Minibinder mutations against an archaeal phosphatidylethanolamine-binding protein (PEBP) family member

Target sequence: MRITSPEFEDGEKLPEKHGYPRENTSPELEIEGVPEKAESLVVIADDPDAVEPAGKIWVHWTMWNIPADADRIAEDEAPGIEGTTDFRKTGYNGPNPPDGEHTYYFRLYALDTELDLEEGASREELDEAMEGHIIEEAELTARCGRLS

Starting binder: QEEEEEEEDEEAREYAERQLERIQEFIASLIDLLAELLRQLQEAEEEEREAEQSGDDEGAEAAAERSSALRRWIRYLIAMLIDQLEYFIEAFV

The predicted pose of the binder on its target:
Amino acid sequence: MRITSPEFEDGEKLPEKHGYPRENTSPELEIEGVPEKAESLVVIADDPDAVEPAGKIWVHWTMWNIPADADRIAEDEAPGIEGTTDFRKTGYNGPNPPDGEHTYYFRLYALDTELDLEEGASREELDEAMEGHIIEEAELTARCGRLS
Amino acid sequence: QEEEEEEEDEEAREYAERQLERIQEFIASLIDLLAELLRQLQEAEEEEREAEQSGDDEGAEAAAERSSALRRWIRYLIAMLIDQLEYFIEAFV
Repeated sequence: MRITSPEFEDGEKLPEKHGYPRENTSPELEIEGVPEKAESLVVIADDPDAVEPAGKIWVHWTMWNIPADADRIAEDEAPGIEGTTDFRKTGYNGPNPPDGEHTYYFRLYALDTELDLEEGASREELDEAMEGHIIEEAELTARCGRLS
Repeated sequence: QEEEEEEEDEEAREYAERQLERIQEFIASLIDLLAELLRQLQEAEEEEREAEQSGDDEGAEAAAERSSALRRWIRYLIAMLIDQLEYFIEAFV
């Protein structure tokens, strides 16, 4: 299973439009090689480099119950149910790290079930619900420094 | 010709209004989150003092660690807020 974007290469710069001072839209994502037994997909965007400055992994986006036959998530679209991020809002909020360049992870999970979670569930509730249901994982990374 | 120019001007105005609204909402959400974390910090500091007065060394240490983590989180959010306010001033003021 793979997650890619037509907007940036894995490990390269995230286009500025996807940062919170700009248009603040989720990037277009492409999905390939989903296992046949998958019932749903999950996307999580987070920032482990925030552990040092902020004391926690910063969650930028969570979305579950994405159709298992999805091969694309368009820019600024949410084909699944969105959770609450560390900005206390549901849906995508882009990066703008104040202390230097961070690496951001777009994590893809293929699940053997759909999840019974309400919109606005926390990252911790999502992780708990996924436990024991993950068939396969993939990740895409992007770099983002301070946007001026 | 005039209709085409007026349409383009309206689209640009609508885009700017959407950006302004999103920036304002983001600033408001950061302020609300900071207020909550400051309240939690006050609680953790009070818990530390109470544990110290009762001789609960483990409780005092746990509260001090929570206070330290909250201060890091608060500083990070303040840095974000300052950056966003500077951007807002440059772009819209």

All structures here are computer models, and the binding outcomes are predicted from them rather than measured.

The first mutant is E5G. The binder's Glu5, in helix 1, makes no lasting contact with the target. Computed binding is about the same as for the starting design, which remains the baseline. Gly5 makes no lasting contact either.

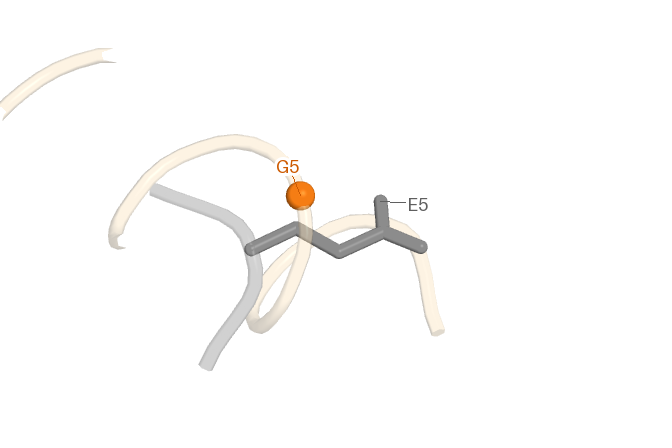
E5G, with no target residue near enough to draw; close-ups show old side chains in gray, new ones in orange and target residues in blue. Throughout, dashed lines are the polar contacts of just the one model drawn; the text counts only contacts that most of the models share.

L77R replaces a helix 2 leucine that rests against the target's Trp58. The mutant is a far poorer predicted binder, with no reliable pose. A long, charged side chain probably cannot take over this nonpolar contact.

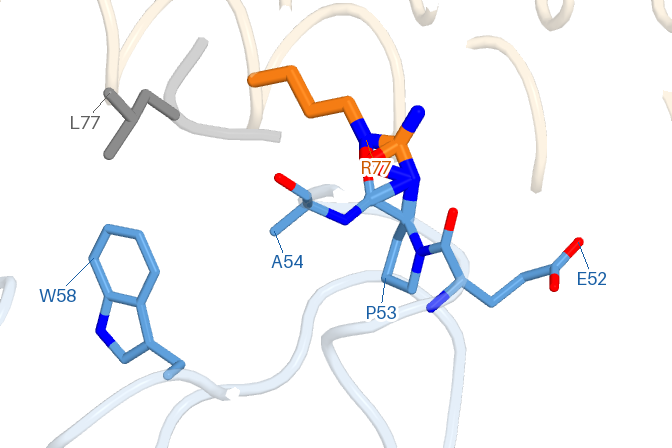
L77R beside target Glu52, Pro53, Ala54 and Trp58.

E36P/L77M changes the same leucine along with Glu36, which forms a salt bridge from helix 1 to the target's Arg88. Computed binding drops sharply, and the placement becomes uncertain. Proline removes the charge and may bend the helix, so methionine's own effect is unknown.

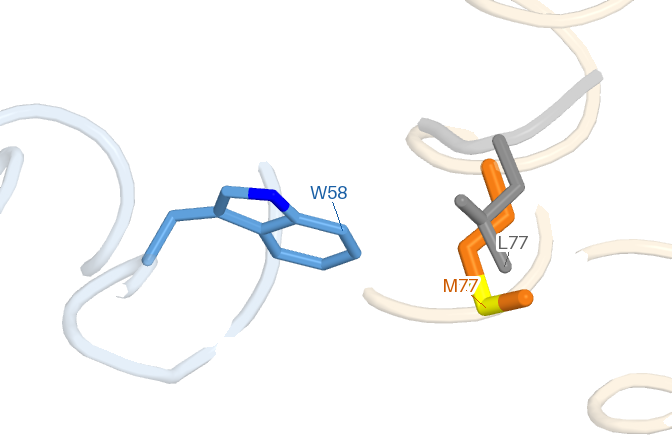
L77M beside target Trp58.

Q84V/Y87I alters two helix 2 residues, which lie against the target's Tyr20 and Pro21 respectively. Predicted binding holds steady, and the baseline stays. Val84 only grazes Tyr20, while Ile87 keeps the proline contact, suggesting that an aromatic ring is optional there.

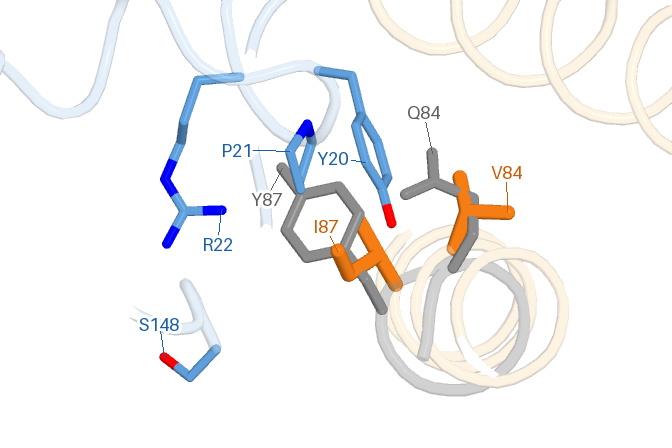
Q84V/Y87I with target Tyr20, Pro21, Arg22 and Ser148.

In Y15D/L30K, both sites are in helix 1: Tyr15 hydrogen-bonds to the target's Glu23, and Leu30 brushes its Phe87. This is a much poorer predicted binder, without a dependable pose. Aspartate could repel Glu23, and lysine could be ill suited to a nonpolar neighbor.

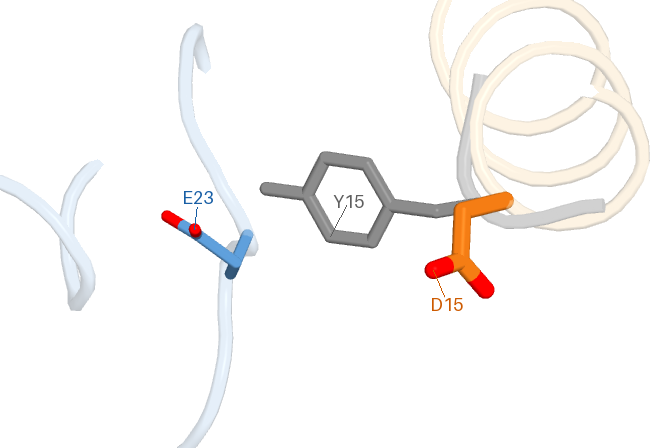
Y15D near target Glu23, overlaid on the baseline pose.

Next is R22I/E25Y. The binder's Arg22 hydrogen-bonds to the backbone of the target's Arg22, and its Glu25 lightly touches the target's Lys89. Computed binding goes down steeply, leaving no trustworthy pose. Isoleucine's side chain cannot donate that hydrogen bond, though the tyrosine may also contribute.

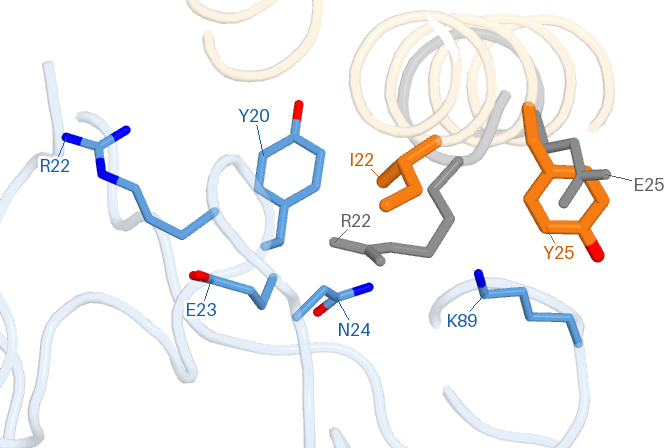
R22I/E25Y with target Tyr20, Arg22, Glu23, Asn24 and Lys89.

A69G trims a helix 2 alanine that just reaches the target's Ala54. Computed binding is essentially unchanged, and the mutation is not kept. Glycine makes similarly faint contact, so the methyl group seems to add little.

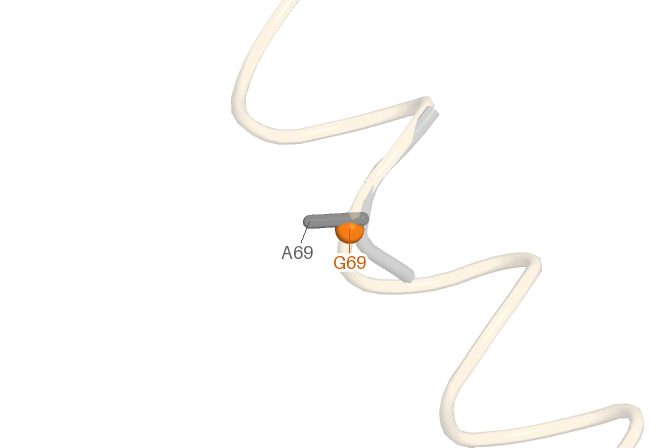
A69G, with no target residue near enough to draw.

W73S replaces a helix 2 tryptophan lying against the target's Lys56 and Trp58. The mutant is a better predicted binder and becomes the baseline. Ser73 hydrogen-bonds to the backbone of the target's Ala54, and their two backbones also bond directly. The small polar residue may let the helix settle against this loop, outweighing the lost ring contacts and looser packing of binder Glu36 on target Arg88.

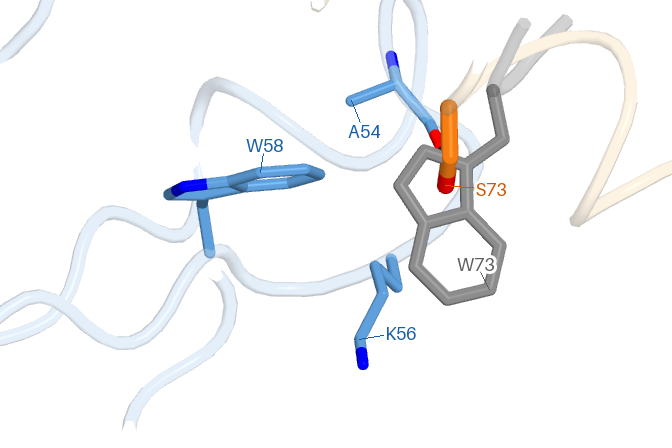
W73S with target Ala54, Lys56 and Trp58.

E65N/R72K also falls in helix 2. Glu65 has no persistent target contact, while Arg72 hydrogen-bonds to the backbone of the target's Glu52 and leans on Ala54 and Gly55. Computed binding goes down. Lys72 keeps the packing but loses the hydrogen bond, a possible cause, although Asn65 could matter indirectly.

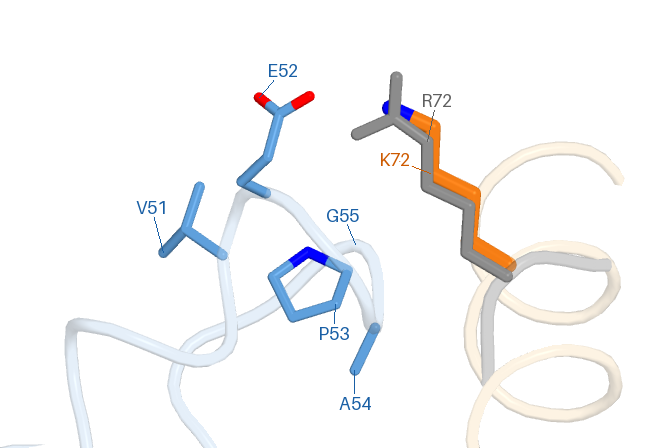
R72K beside the target stretch from Val51 to Gly55.

R22Y/F26M changes the binder's Arg22, now only skimming target Arg22 and Glu23, and its Phe26, nestled against target Tyr20 and Phe87. The result is a poorer predicted binder in a shifted pose. Tyr22 meets the target's Lys89, Met26 meets its Trp58, Phe87 and Arg88, and the binder's Leu33 loses hold of Phe87 and Arg88. The new contacts apparently do not compensate.

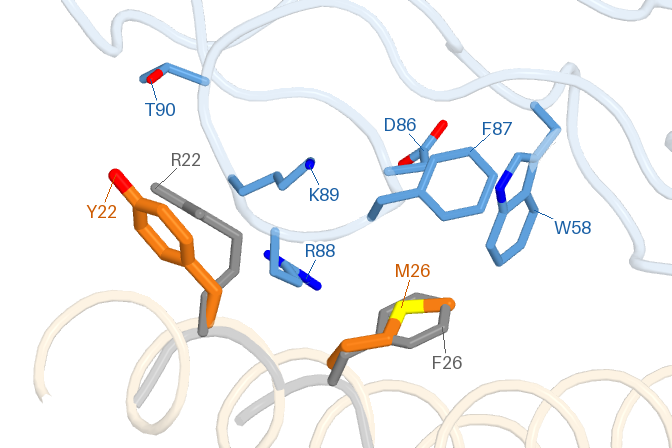
R22Y/F26M with target Trp58, Phe87, Arg88 and Lys89, the baseline overlaid on the new pose.

F26L/L30F swaps the binder's Phe26, which touches target Tyr20 and Phe87, with Leu30, which grazes Phe87. Computed binding falls. Leu26 retains only Tyr20 and Phe30 finds no stable partner, so moving the ring one turn along the helix does not seem to replace what is lost.

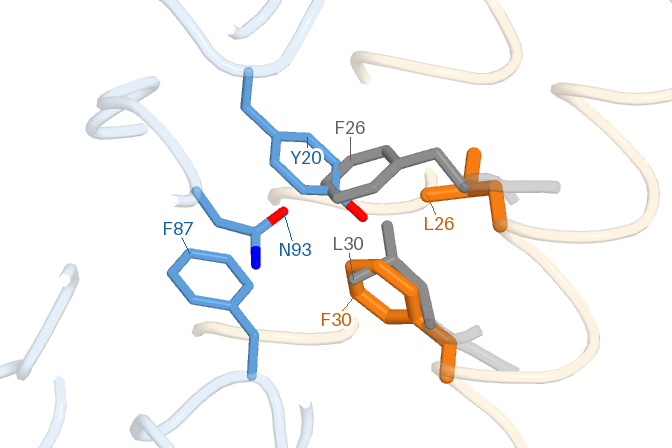
F26L/L30F with target Tyr20, Phe87 and Asn93.

R22A alone shortens the binder arginine that skims target Arg22 and Glu23. Computed binding goes down, and the pose shifts much as with R22Y/F26M. Ala22 ends up against the target's Lys89, and the binder's Leu33 again leaves target Phe87 and Arg88. Despite its light contacts, the arginine probably helps position helix 1.

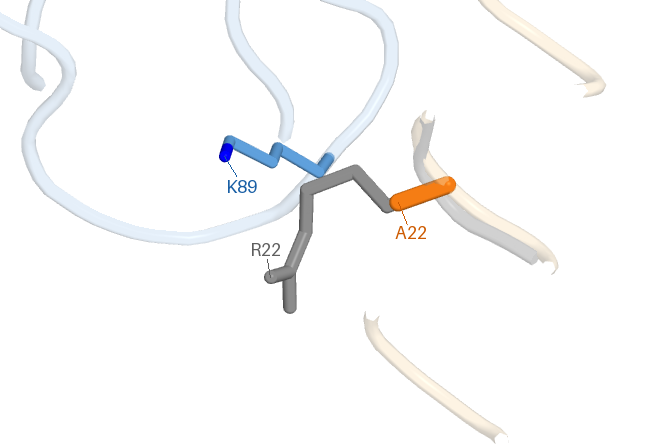
R22A beside target Lys89, the baseline overlaid on the new pose.

Q40S/M80K changes Gln40 in helix 1, at the edge of the target's Arg88, and Met80 in helix 2, seated against its Tyr20 and Phe87. The mutant is a far poorer predicted binder, and its placement is unreliable. Burying a charge among aromatic rings is the likelier problem, though the mutations are not separated.

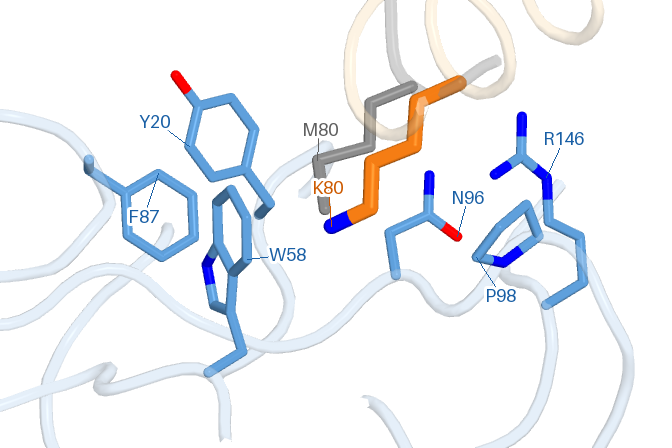
M80K with target Tyr20, Trp58, Phe87 and Pro98.

Q40E/R72K/Q84V revisits three binder sites. Gln40 grazes target Arg88, Arg72 bonds to the backbone of target Glu52, and Gln84 brushes target Tyr20 and Pro21. Computed binding goes up substantially, making this the baseline. Glu40 forms a salt bridge with Arg88, Lys72 forms one with Glu52 while keeping the backbone bond, and Val84 sits against Tyr20. R72K and Q84V brought no gain in earlier pairings, so Glu40's complementary charge is a plausible driver, but no mutant isolates it.

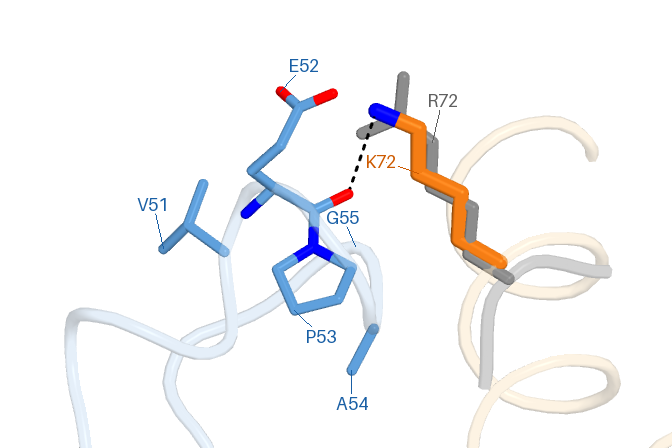
R72K with target Val51, Glu52, Pro53, Ala54 and Gly55.

S29E/Y76K alters Ser29 in helix 1, which just reaches the target's Lys89, and Tyr76 in helix 2, surrounded by its Pro53, Ala54, Trp58, Pro98 and His102. Computed binding plunges, with no credible pose. A flexible, charged lysine probably cannot fill the ring's niche, although Glu29 may share responsibility.

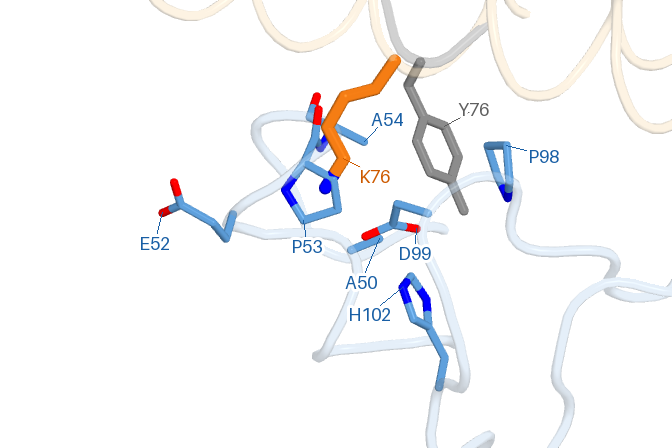
Y76K with target Pro53, Ala54, Pro98 and His102, overlaid on the baseline pose.

L30F/D83A changes the binder's Leu30, near target Phe87, and Asp83 in helix 2, salt-bridged to target Arg146. This is a much poorer predicted binder with no settled placement. Alanine cannot pair with the arginine, but Phe30 has now appeared in two losing mutants, so either could be responsible.

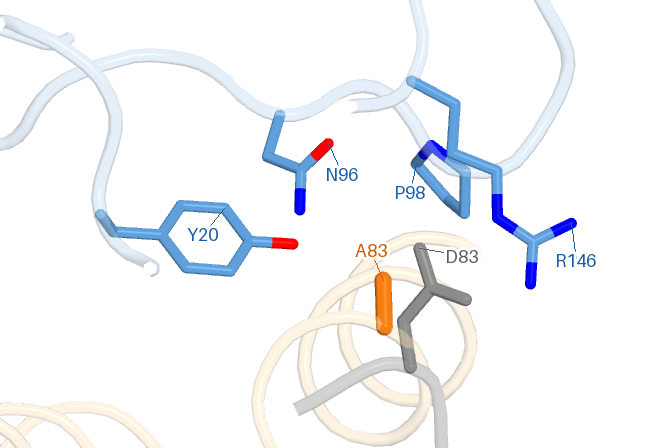
D83A with target Tyr20, Asn96, Pro98 and Arg146, overlaid on the baseline pose.

E5G/F26Q changes the binder's Glu5, away from the interface, and Phe26, against target Tyr20 and Phe87. Computed binding goes up, and both mutations enter the baseline. Gln26 still lies against Tyr20 and adds hydrogen bonding, including to its backbone. Binder Ser29 now bonds to target Lys89, and binder Leu30 reaches Tyr20. Since E5G alone was neutral earlier, the likely source is glutamine's amide, which makes bonds that the methionine and leucine side chains could not.

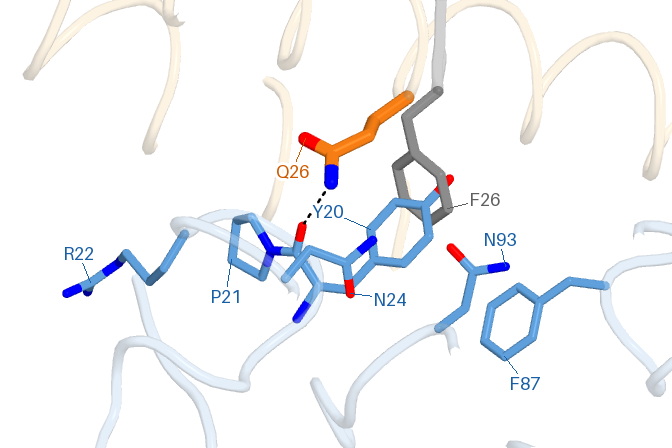
F26Q with target Tyr20, Pro21, Arg22, Asn24, Phe87 and Asn93.

Q1S/Q19M/M80I changes the binder's Gln1, with no steady contact, Gln19, which grazes target Glu23, and Met80, against target Tyr20, Phe87 and Asn96. Predicted binding is level, so the baseline stands. Met19 leans on Glu23, and Ile80 keeps only Tyr20. Gains and losses may cancel, but position 80 appears to tolerate another nonpolar residue.

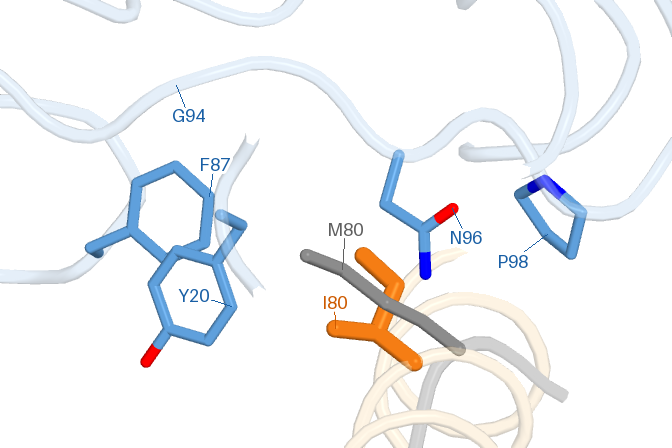
M80I with target Tyr20, Phe87, Gly94, Asn96 and Pro98.

The best design overall carries E5G/F26Q/Q40E/R72K/W73S/Q84V. It is a far better predicted binder than the start, with a confidently modeled interface.

Final binder: QEEEGEEEDEEAREYAERQLERIQEQIASLIDLLAELLRELQEAEEEEREAEQSGDDEGAEAAAERSSALRKSIRYLIAMLIDVLEYFIEAFV

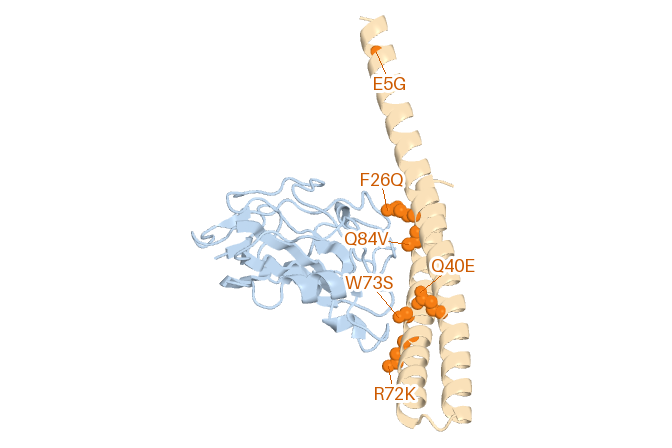
The final complex, with the target pale blue, the binder pale orange and the changed side chains as orange spheres.

For this target, the predictions favor a nonpolar center on binder helix 2: Tyr76 among target Pro53, Ala54, Pro98 and His102, Leu77 on target Trp58, and methionine or isoleucine at 80 by target Tyr20. Binder Val84 and Tyr87 extend that surface over the target's Tyr20 and Pro21.

Around this center, they favor polar side chains that can bond to the target's loop backbones: binder Arg22 to Pro21 and Arg22, Gln26 to Tyr20, and a small Ser73 to Ala54. Acidic residues suit the target's arginines, with binder Glu36 and Glu40 facing Arg88 and binder Asp83 facing Arg146.

The changes to avoid are positive charges at binder positions 76, 77 and 80, loss of the binder's Arg22 or Asp83, aspartate at 15, lysine or phenylalanine at 30, and proline at 36. Only the warnings about positions 22 and 77 rest on single mutations; the rest are inferred from combinations.